Side-chain swaps in an antibody Fv against replication initiator protein A

The target is part of replication initiator protein A from Bacillota.

Target sequence: MNDTYNNSTNHNHSNHTNHQQTEFNNDALKFQVLEELPQQLQDYLNKFEIREIRIIKSVLLKGKKSFNNAHDTYYRLEDVEFEIVSVLKRFKAMLLQKNETIEAMQGYLMQSIKAELEEIHALNMRRQNMKQHNIFNQ

Starting Fv, with heavy (HC) and light (LC) chains each numbered sequentially: VH: EVQLVQSGAEVKKPGSSVKVSCKASGYAFTLSYMHWVRQAPGQGLEWIGEINANYGRTKYNQKFKDRATLTVDKSTSTAYMELSSLRSEDTAVYYCARVWSVGLSGALDVWGQGTLVTVSS VL: DIQMTQSPSSVSASVGDRVTITCKASQSISDYLAWYQQKPGKSPKLLIYKASTLASGVPSRFSDSGSGTDFTLTISSLQPEDFATYFCQQFKSTRLTFGGGTKVEIK

The predicted pose of the binder on its target:
Amino acid sequence: MNDTYNNSTNHNHSNHTNHQQTEFNNDALKFQVLEELPQQLQDYLNKFEIREIRIIKSVLLKGKKSFNNAHDTYYRLEDVEFEIVSVLKRFKAMLLQKNETIEAMQGYLMQSIKAELEEIHALNMRRQNMKQHNIFNQ
Amino acid sequence: EVQLVQSGAEVKKPGSSVKVSCKASGYAFTLSYMHWVRQAPGQGLEWIGEINANYGRTKYNQKFKDRATLTVDKSTSTAYMELSSLRSEDTAVYYCARVWSVGLSGALDVWGQGTLVTVSS
Amino acid sequence: DIQMTQSPSSVSASVGDRVTITCKASQSISDYLAWYQQKPGKSPKLLIYKASTLASGVPSRFSDSGSGTDFTLTISSLQPEDFATYFCQQFKSTRLTFGGGTKVEIK
Repeated sequence: MNDTYNNSTNHNHSNHTNHQQTEFNNDALKFQVLEELPQQLQDYLNKFEIREIRIIKSVLLKGKKSFNNAHDTYYRLEDVEFEIVSVLKRFKAMLLQKNETIEAMQGYLMQSIKAELEEIHALNMRRQNMKQHNIFNQ
Repeated sequence: EVQLVQSGAEVKKPGSSVKVSCKASGYAFTLSYMHWVRQAPGQGLEWIGEINANYGRTKYNQKFKDRATLTVDKSTSTAYMELSSLRSEDTAVYYCARVWSVGLSGALDVWGQGTLVTVSS
Repeated sequence: DIQMTQSPSSVSASVGDRVTITCKASQSISDYLAWYQQKPGKSPKLLIYKASTLASGVPSRFSDSGSGTDFTLTISSLQPEDFATYFCQQFKSTRLTFGGGTKVEIK
């Protein structure tokens, strides 16, 4: 019988071992969620709670997929990891300023990711066109 | 025109290594991934791995991860595939093939002419 | 890894015949499928990508249908230059895998 789980009475001050074990399990779960992402994204997202990381990761992957489908491209997050971290930093600042949650603002993040990809793609297409056509813009 | 031009055929002894080059032209090399695929005589296509031409990040088929090394030289727009500890079953035509980040949704749209590597005693 | 099962392994057909080649993925790959044509002694050539889009310069007699796990390449009216081996390939995963190939022989 599991009567030892009356957590409303068991407390915290004496739970150093439970806290350390919970923190270890939390770090292991973050590693599992983050490991497929490029390093710059892993480093930044490690600041968030696991619930938040899962939401952000889902939005990033869906936004990338949506952009690639719309433009017939093959961008991976590793191609744009620095730019995406910058988007995420601005997004976090906006959440704090507006007192909003990640859950509530997923659509905003999605559009921010797609807008950044539009800018990156425009620059890459210009670079490709310069290579192919001997651009004379000097 | 977009081209991938590979180094010439090689004959190797078991236990040695081979390094195949793939020189790209006609596009911005750093906007691509270079894949390596081999085909043993009369057989199908087998993926070896890929390399990001900008950052040099690699991914390998598990079968080859301990023997294959993919590299790029951005200054010459050239990709390399090195395979070590060669065996007779490594006899195959080795292809480089491009994935272009800005188009064609991740297909291998341009292939090199292939490099025959023969491993025999 | 995603297994690609291609059938038949070979087919003999006459000029003008309709030829179909099937490709089955071990799990859903959505529409991340490509088809390649390889003639003897040559490198593969991209025919179709994203399960429906013809590569530049590919004749309209080539088409693909399907999504998810089951895909079909169709040559609506076989021509002499279509004698080749055809491969499907998934790119849903960055770990690419190919079907075993289908050799199309002209009778």

Every structure and effect described here is a prediction, and none rests on a measurement.

Mutant 1. With HC Ser101Ile, the modelled interface improves over the starting design. Serine at this CDR-H3 position holds target Tyr74 through a hydrogen bond between the backbones. Isoleucine keeps that bond and lays its side chain against target Tyr75, so the gain probably comes from added nonpolar contact. This mutant becomes the template, the design on which further swaps are made and judged.

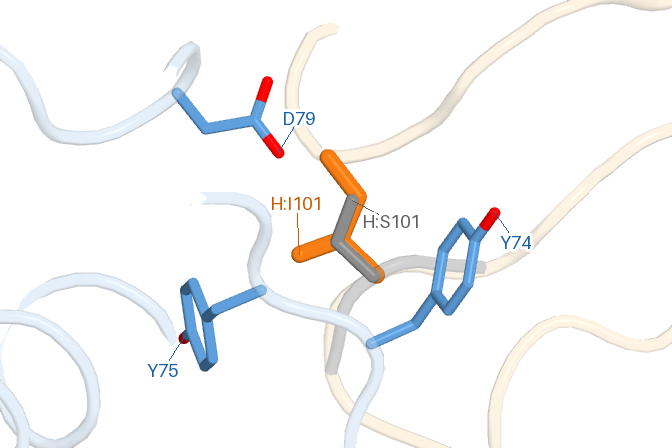
HC Ser101Ile, with the old side chain in gray, the new one in orange, and target Tyr74, Tyr75 and Asp79 in blue. Only one of the repeated predictions is pictured each time, with dashes for its possible hydrogen bonds; only those that persist from model to model count as bonds in the text.

Mutant 2. HC Tyr33Thr has a strongly negative predicted effect. The CDR-H1 tyrosine rests against target Arg76 and Asp79 and hydrogen-bonds to Glu78 and Asp79. Threonine is probably too short to do the same, but the mutant cannot be placed reliably on the target, so its contacts are unknown.

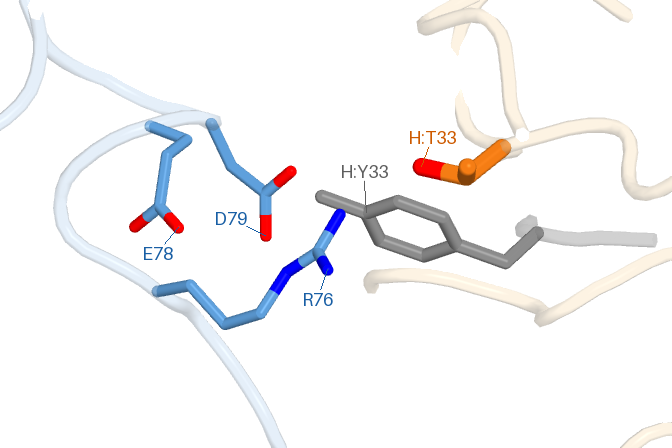
HC Tyr33Thr with target Arg76, Glu78 and Asp79.

Mutant 3. For HC Ala28Thr/Val102Ile, the predicted effect is positive. In CDR-H1, threonine keeps alanine's backbone hydrogen bond to target Gln128 and adds another through its hydroxyl. In CDR-H3, isoleucine retains valine's contacts with target His121 and Met125 and, being a carbon larger, also reaches Gln128. Either swap could be responsible, and both enter the template.

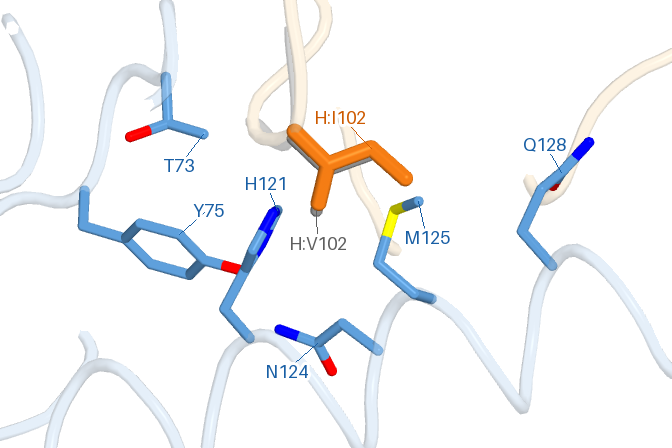
HC Val102Ile among target His121, Asn124, Met125 and Gln128.

Mutant 4. The modelled interface deteriorates with HC Thr28Ile/Ile101Pro. HC residue 28 trades its hydrogen bonds to target Gln128 for contact with Arg127. Proline loses the backbone bond to target Tyr74 and the contact with Tyr75, meeting Gln128 instead. The antibody shifts, taking HC Val99 off target Tyr74 and HC Ile102 off His121 and Gln128. This mutant alone cannot divide the blame between the swaps.

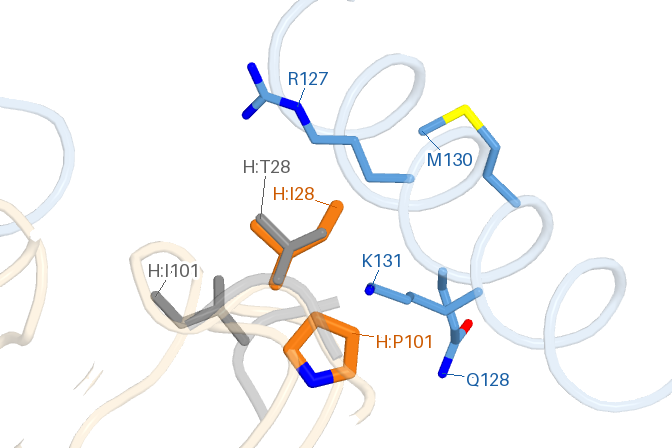
HC Thr28Ile/Ile101Pro near target Arg127, Gln128 and Lys131, with the old binder laid onto the new pose.

Mutant 5. HC Leu31His makes the modelled interface deteriorate sharply. The CDR-H1 leucine lies against target Asn124. Histidine keeps that contact, hydrogen-bonds to the same residue and touches target Arg127. Elsewhere, HC Tyr33 gains a bond to target Glu78, while HC Arg57 loses its salt bridge to Asp79. The contacts do not readily explain so large a drop, though partly burying a polar ring may cost more than its hydrogen bond returns.

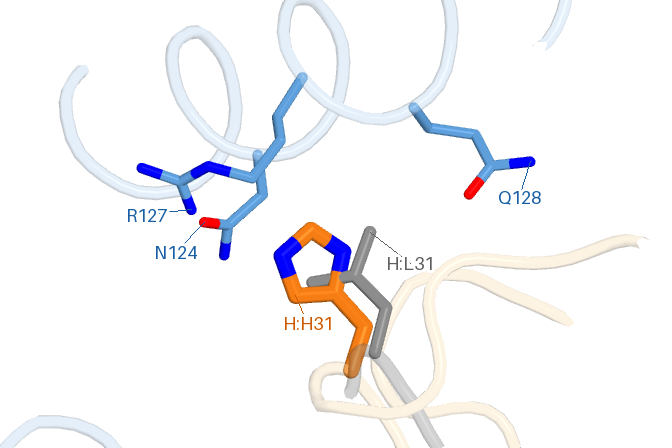
HC Leu31His beside target Asn124, Arg127 and Gln128.

Mutant 6. The predicted effect of HC Val99Met/Ile102Tyr is strongly negative. Methionine touches target Tyr74 as valine does. Tyrosine stays on target His121 and Met125, exchanges Gln128 for Thr73 and bonds to the Met125 backbone. Meanwhile, backbone pairing with target Asp72 passes from HC Leu104 and Ser105 to HC Gly103. The added bulk may distort CDR-H3, although neither swap is tested alone.

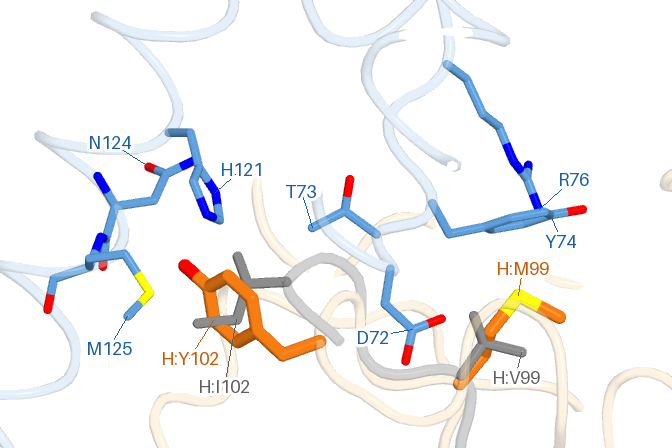
HC Val99Met/Ile102Tyr with target Asp72, Thr73, Tyr74, His121 and Met125.

Mutant 7. HC Leu31Asn gives a negative predicted effect. Asparagine sits against target Asn124 just as leucine does, so the contacts offer no explanation. Because the side chains are similar in size, the result suggests that leucine's nonpolar character matters here.

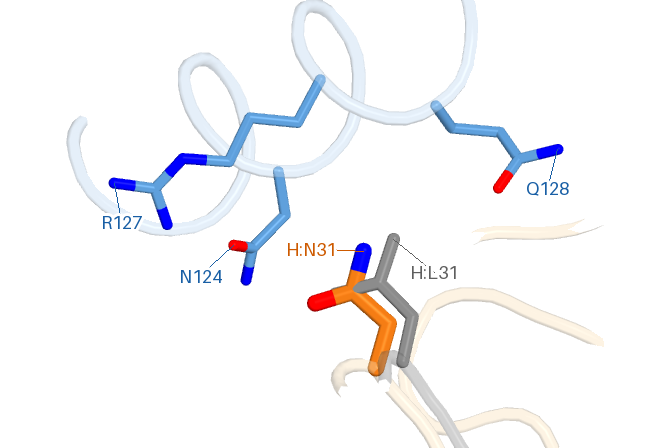
HC Leu31Asn beside target Asn124, Arg127 and Gln128.

Mutant 8. With HC Leu31Asp, the modelled interface deteriorates severely. Where leucine rests on target Asn124, aspartate only grazes Asn124 and Arg127, forming no salt bridge with the arginine. HC Tyr33 gains a hydrogen bond to target Arg76, but HC Arg57 loses its bridge to Asp79 and HC Ile102 leaves His121. A charged group that prefers water seems a poor substitute for leucine, even with an opposite charge nearby.

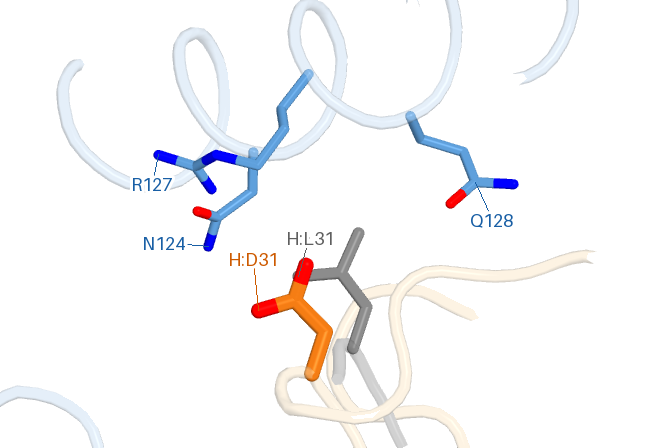
HC Leu31Asp beside target Asn124, Arg127 and Gln128.

Mutant 9. For HC Ile101Phe, the predicted effect is negative. Phenylalanine preserves the backbone bond to target Tyr74 but gives up isoleucine's contact with Tyr75. HC Tyr33 again bonds to target Arg76, and the bridge from HC Arg57 to target Asp79 opens. Hydrophobicity alone appears insufficient, as the flat ring may not fit where a compact, branched chain does.

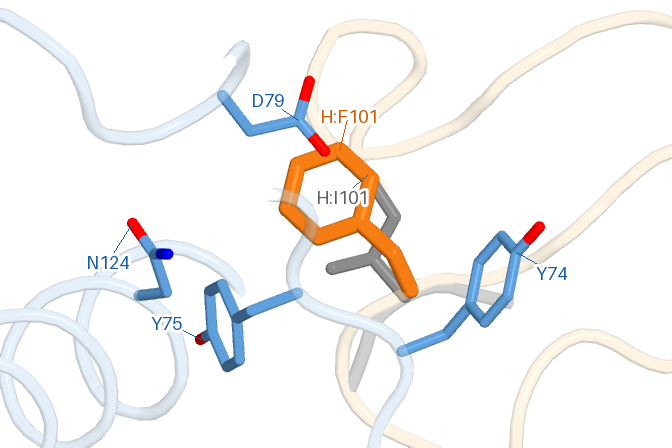
HC Ile101Phe with target Tyr74, Tyr75, Asp79 and Asn124.

Mutant 10. HC Ile102His causes a large deterioration of the modelled interface. Histidine keeps contact with target His121 and Met125 and hydrogen-bonds to His121, but touches Thr73 in place of Gln128. As in mutant 6, HC Gly103 takes over the backbone pairing with target Asp72 from HC Leu104 and Ser105. Here a single swap produces that rearrangement, suggesting that a ring at HC 102 is enough to disturb the loop.

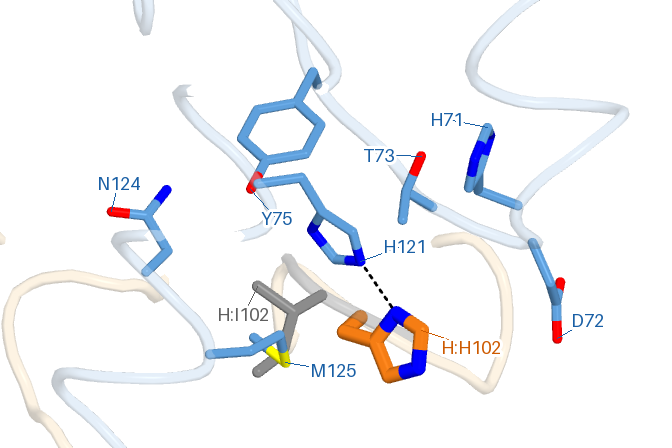
HC Ile102His among target Asp72, Thr73, His121 and Met125.

Mutant 11. The predicted effect of HC Arg57Leu is negative. In the template, this CDR-H2 arginine lies along target Glu78, bonds to its backbone and forms salt bridges with Asp79 and Glu81. Leucine merely brushes Glu78. This acidic patch probably favors a long, positively charged hydrogen-bond donor.

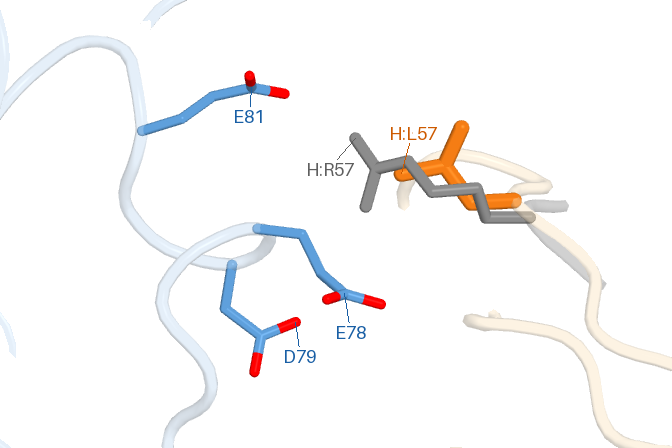
HC Arg57Leu facing target Glu78, Asp79 and Glu81.

Mutant 12. With HC Tyr33Arg/Ala53Ser, the modelled interface deteriorates. Tyrosine lies against target Tyr74, Arg76 and Asp79. Arginine forms a salt bridge with Asp79 and bonds to the Tyr74 backbone, but brings its positive charge close to Arg76. LC Phe91 gains contact with target Tyr74 as HC Val99 loses it, LC Thr94 leaves target Arg76, and HC Arg57 loses its Asp79 bridge. Neither alanine nor serine at HC 53 contacts the target steadily, making arginine the likelier, though unproven, cause.

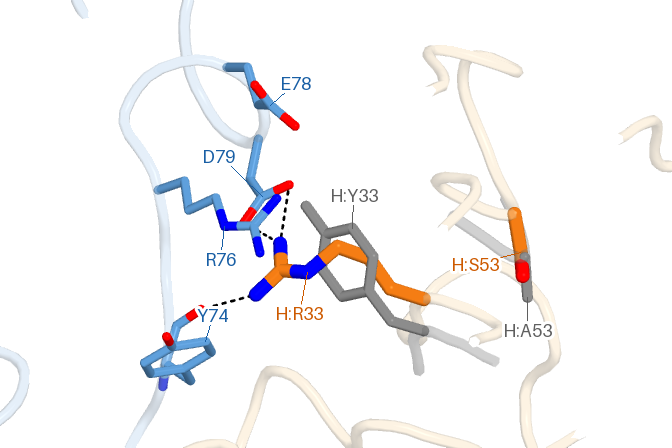
HC Tyr33Arg/Ala53Ser with target Tyr74, Arg76, Glu78 and Asp79.

Mutant 13. HC Tyr33Arg/Ser105Met has a strongly negative predicted effect. Arginine again pairs with target Asp79 while sitting beside the like-charged Arg76. Serine's backbone and side-chain hydrogen bonds to target Asp72 disappear, and methionine scarcely reaches Tyr74. HC Arg57, Val99 and Ile102 also lose contacts. Releasing Asp72 may compound the charge repulsion.

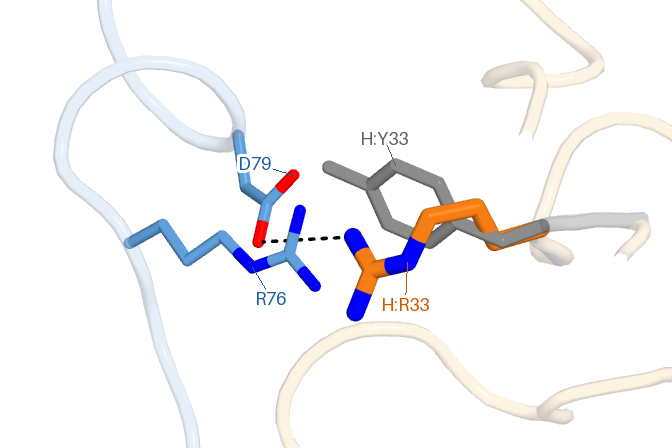
HC Tyr33Arg near target Arg76 and Asp79, with the old binder laid onto the new pose.

Mutant 14. The modelled interface deteriorates greatly with HC Ile101Pro. Proline has no amide hydrogen and restricts the backbone, which plausibly explains the lost bond to target Tyr74. It also leaves target Tyr75 for Gln128. The antibody shifts, breaking the bonds from HC Thr28 to target Gln128 and parting HC Leu31 from Asn124. Proline alone is thus damaging enough to account for the decline in mutant 4.

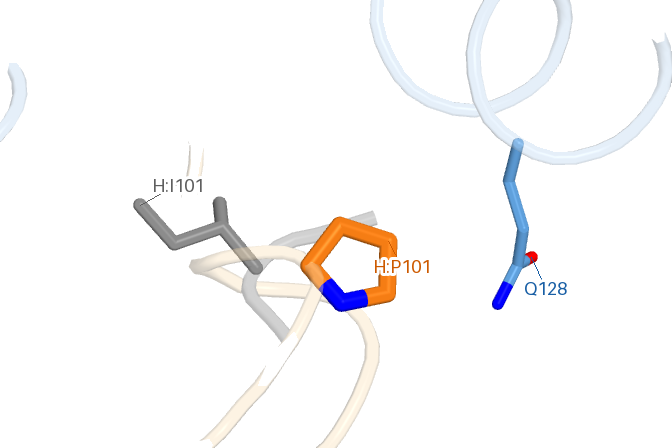
HC Ile101Pro near target Gln128, with the old binder laid onto the new pose.

Mutant 15. For HC Glu50Asp/Ile102His, the predicted effect is strongly negative. The shorter aspartate in CDR-H2 keeps the salt bridge to target Arg76 and avoids glutamate's close approach to target Glu78. Histidine again loses target Gln128, backbone pairing with Asp72 moves from HC Leu104 to HC Gly103, and HC Arg57 loses its Asp79 bridge. Since histidine does great harm alone, the value of the aspartate remains unknown.

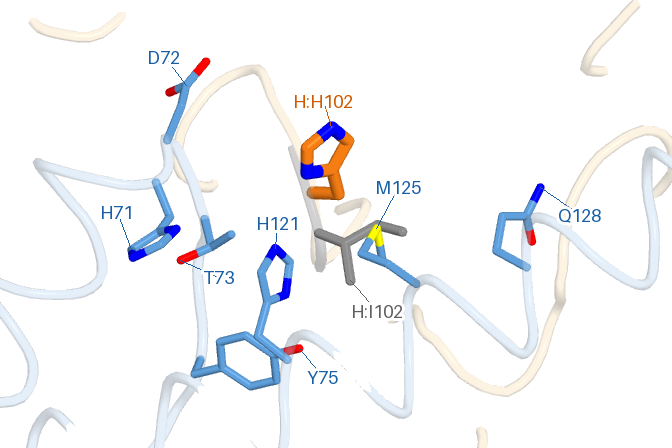
HC Ile102His among target Asp72, His121, Met125 and Gln128.

Mutant 16. HC Tyr33Arg/Trp100Pro makes the modelled interface deteriorate steeply. Arginine repeats its contacts from mutant 12, including the close approach to target Arg76. Tryptophan leans on target Gln128, whereas proline only skims Tyr74. HC Thr28 also loses its bonds to Gln128, and HC Arg57 its bridge to Asp79. Repulsion, lost aromatic surface and a constrained CDR-H3 could all contribute.

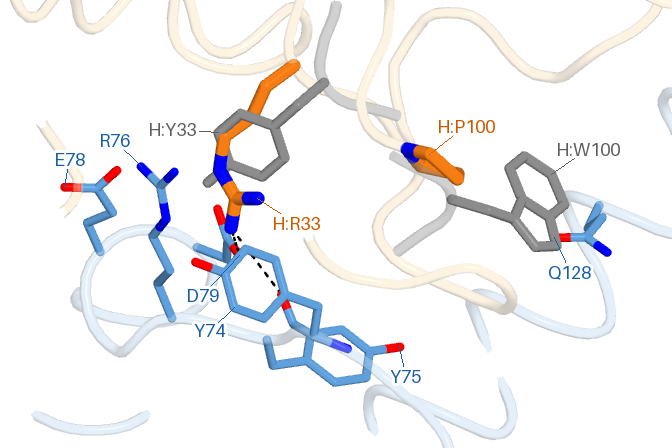
HC Tyr33Arg/Trp100Pro with target Tyr74, Arg76, Asp79 and Gln128.

Mutant 17. With HC Thr28Glu, the modelled interface improves over the template, which is still mutant 3. Glutamate gives up threonine's side-chain bond to target Gln128, keeps the backbone bond and extends to Lys131. The opposite charges may help, although no salt bridge is modelled. In addition, HC Gly26 bonds through its backbone to target Gln132, HC Leu31 reaches Gln128, and HC Tyr33 bonds to Arg76. The swap joins the template.

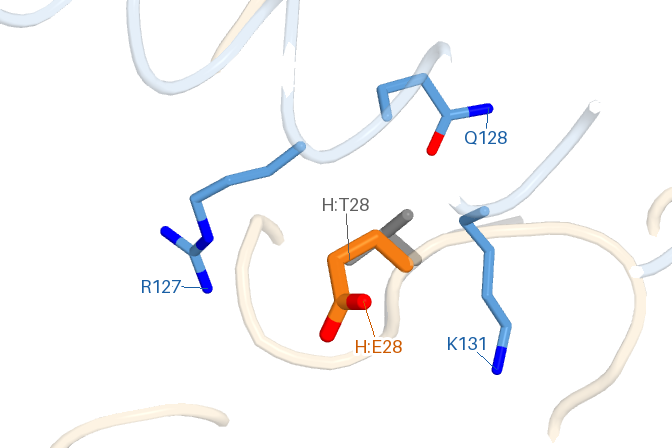
HC Thr28Glu beside target Arg127, Gln128 and Lys131.

The best design overall is mutant 17, which carries HC Ala28Glu/Ser101Ile/Val102Ile. Its modelled interface is greatly improved over the start and is predicted with confidence.

Final sequence: VH: EVQLVQSGAEVKKPGSSVKVSCKASGYEFTLSYMHWVRQAPGQGLEWIGEINANYGRTKYNQKFKDRATLTVDKSTSTAYMELSSLRSEDTAVYYCARVWIIGLSGALDVWGQGTLVTVSS VL: DIQMTQSPSSVSASVGDRVTITCKASQSISDYLAWYQQKPGKSPKLLIYKASTLASGVPSRFSDSGSGTDFTLTISSLQPEDFATYFCQQFKSTRLTFGGGTKVEIK

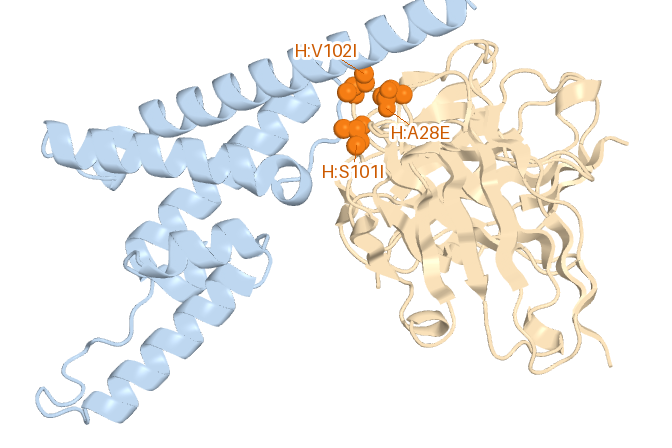
The whole final complex, with the target in pale blue, the binder in pale orange and the side chains of HC Ala28Glu/Ser101Ile/Val102Ile as orange spheres.

The predictions favor a binder whose CDR-H3 pairs its backbone with target Asp72 and Tyr74 while presenting branched, nonpolar side chains. Isoleucine suits HC 101, against target Tyr75. It also fits HC 102, against target His121, Met125 and Gln128, although its benefit there is seen only alongside another swap. Along that same target helix, the models prefer leucine at HC 31 by Asn124 and glutamate at HC 28 by Lys131.

For the charged stretch from target Arg76 to Glu81, they favor keeping the large, hydrogen-bonding tyrosine at HC 33 and the positive arginine at HC 57. HC Glu50, Val99, Trp100 and Ser105 also contact the target, but their individual importance is untested. The predictions argue against proline or phenylalanine at HC 101, rings at HC 102, polar or charged residues at HC 31, leucine at HC 57, and threonine or probably arginine at HC 33. In these models, a new hydrogen bond or salt bridge is seldom worth disturbing the nonpolar contacts and backbone pairing already in place.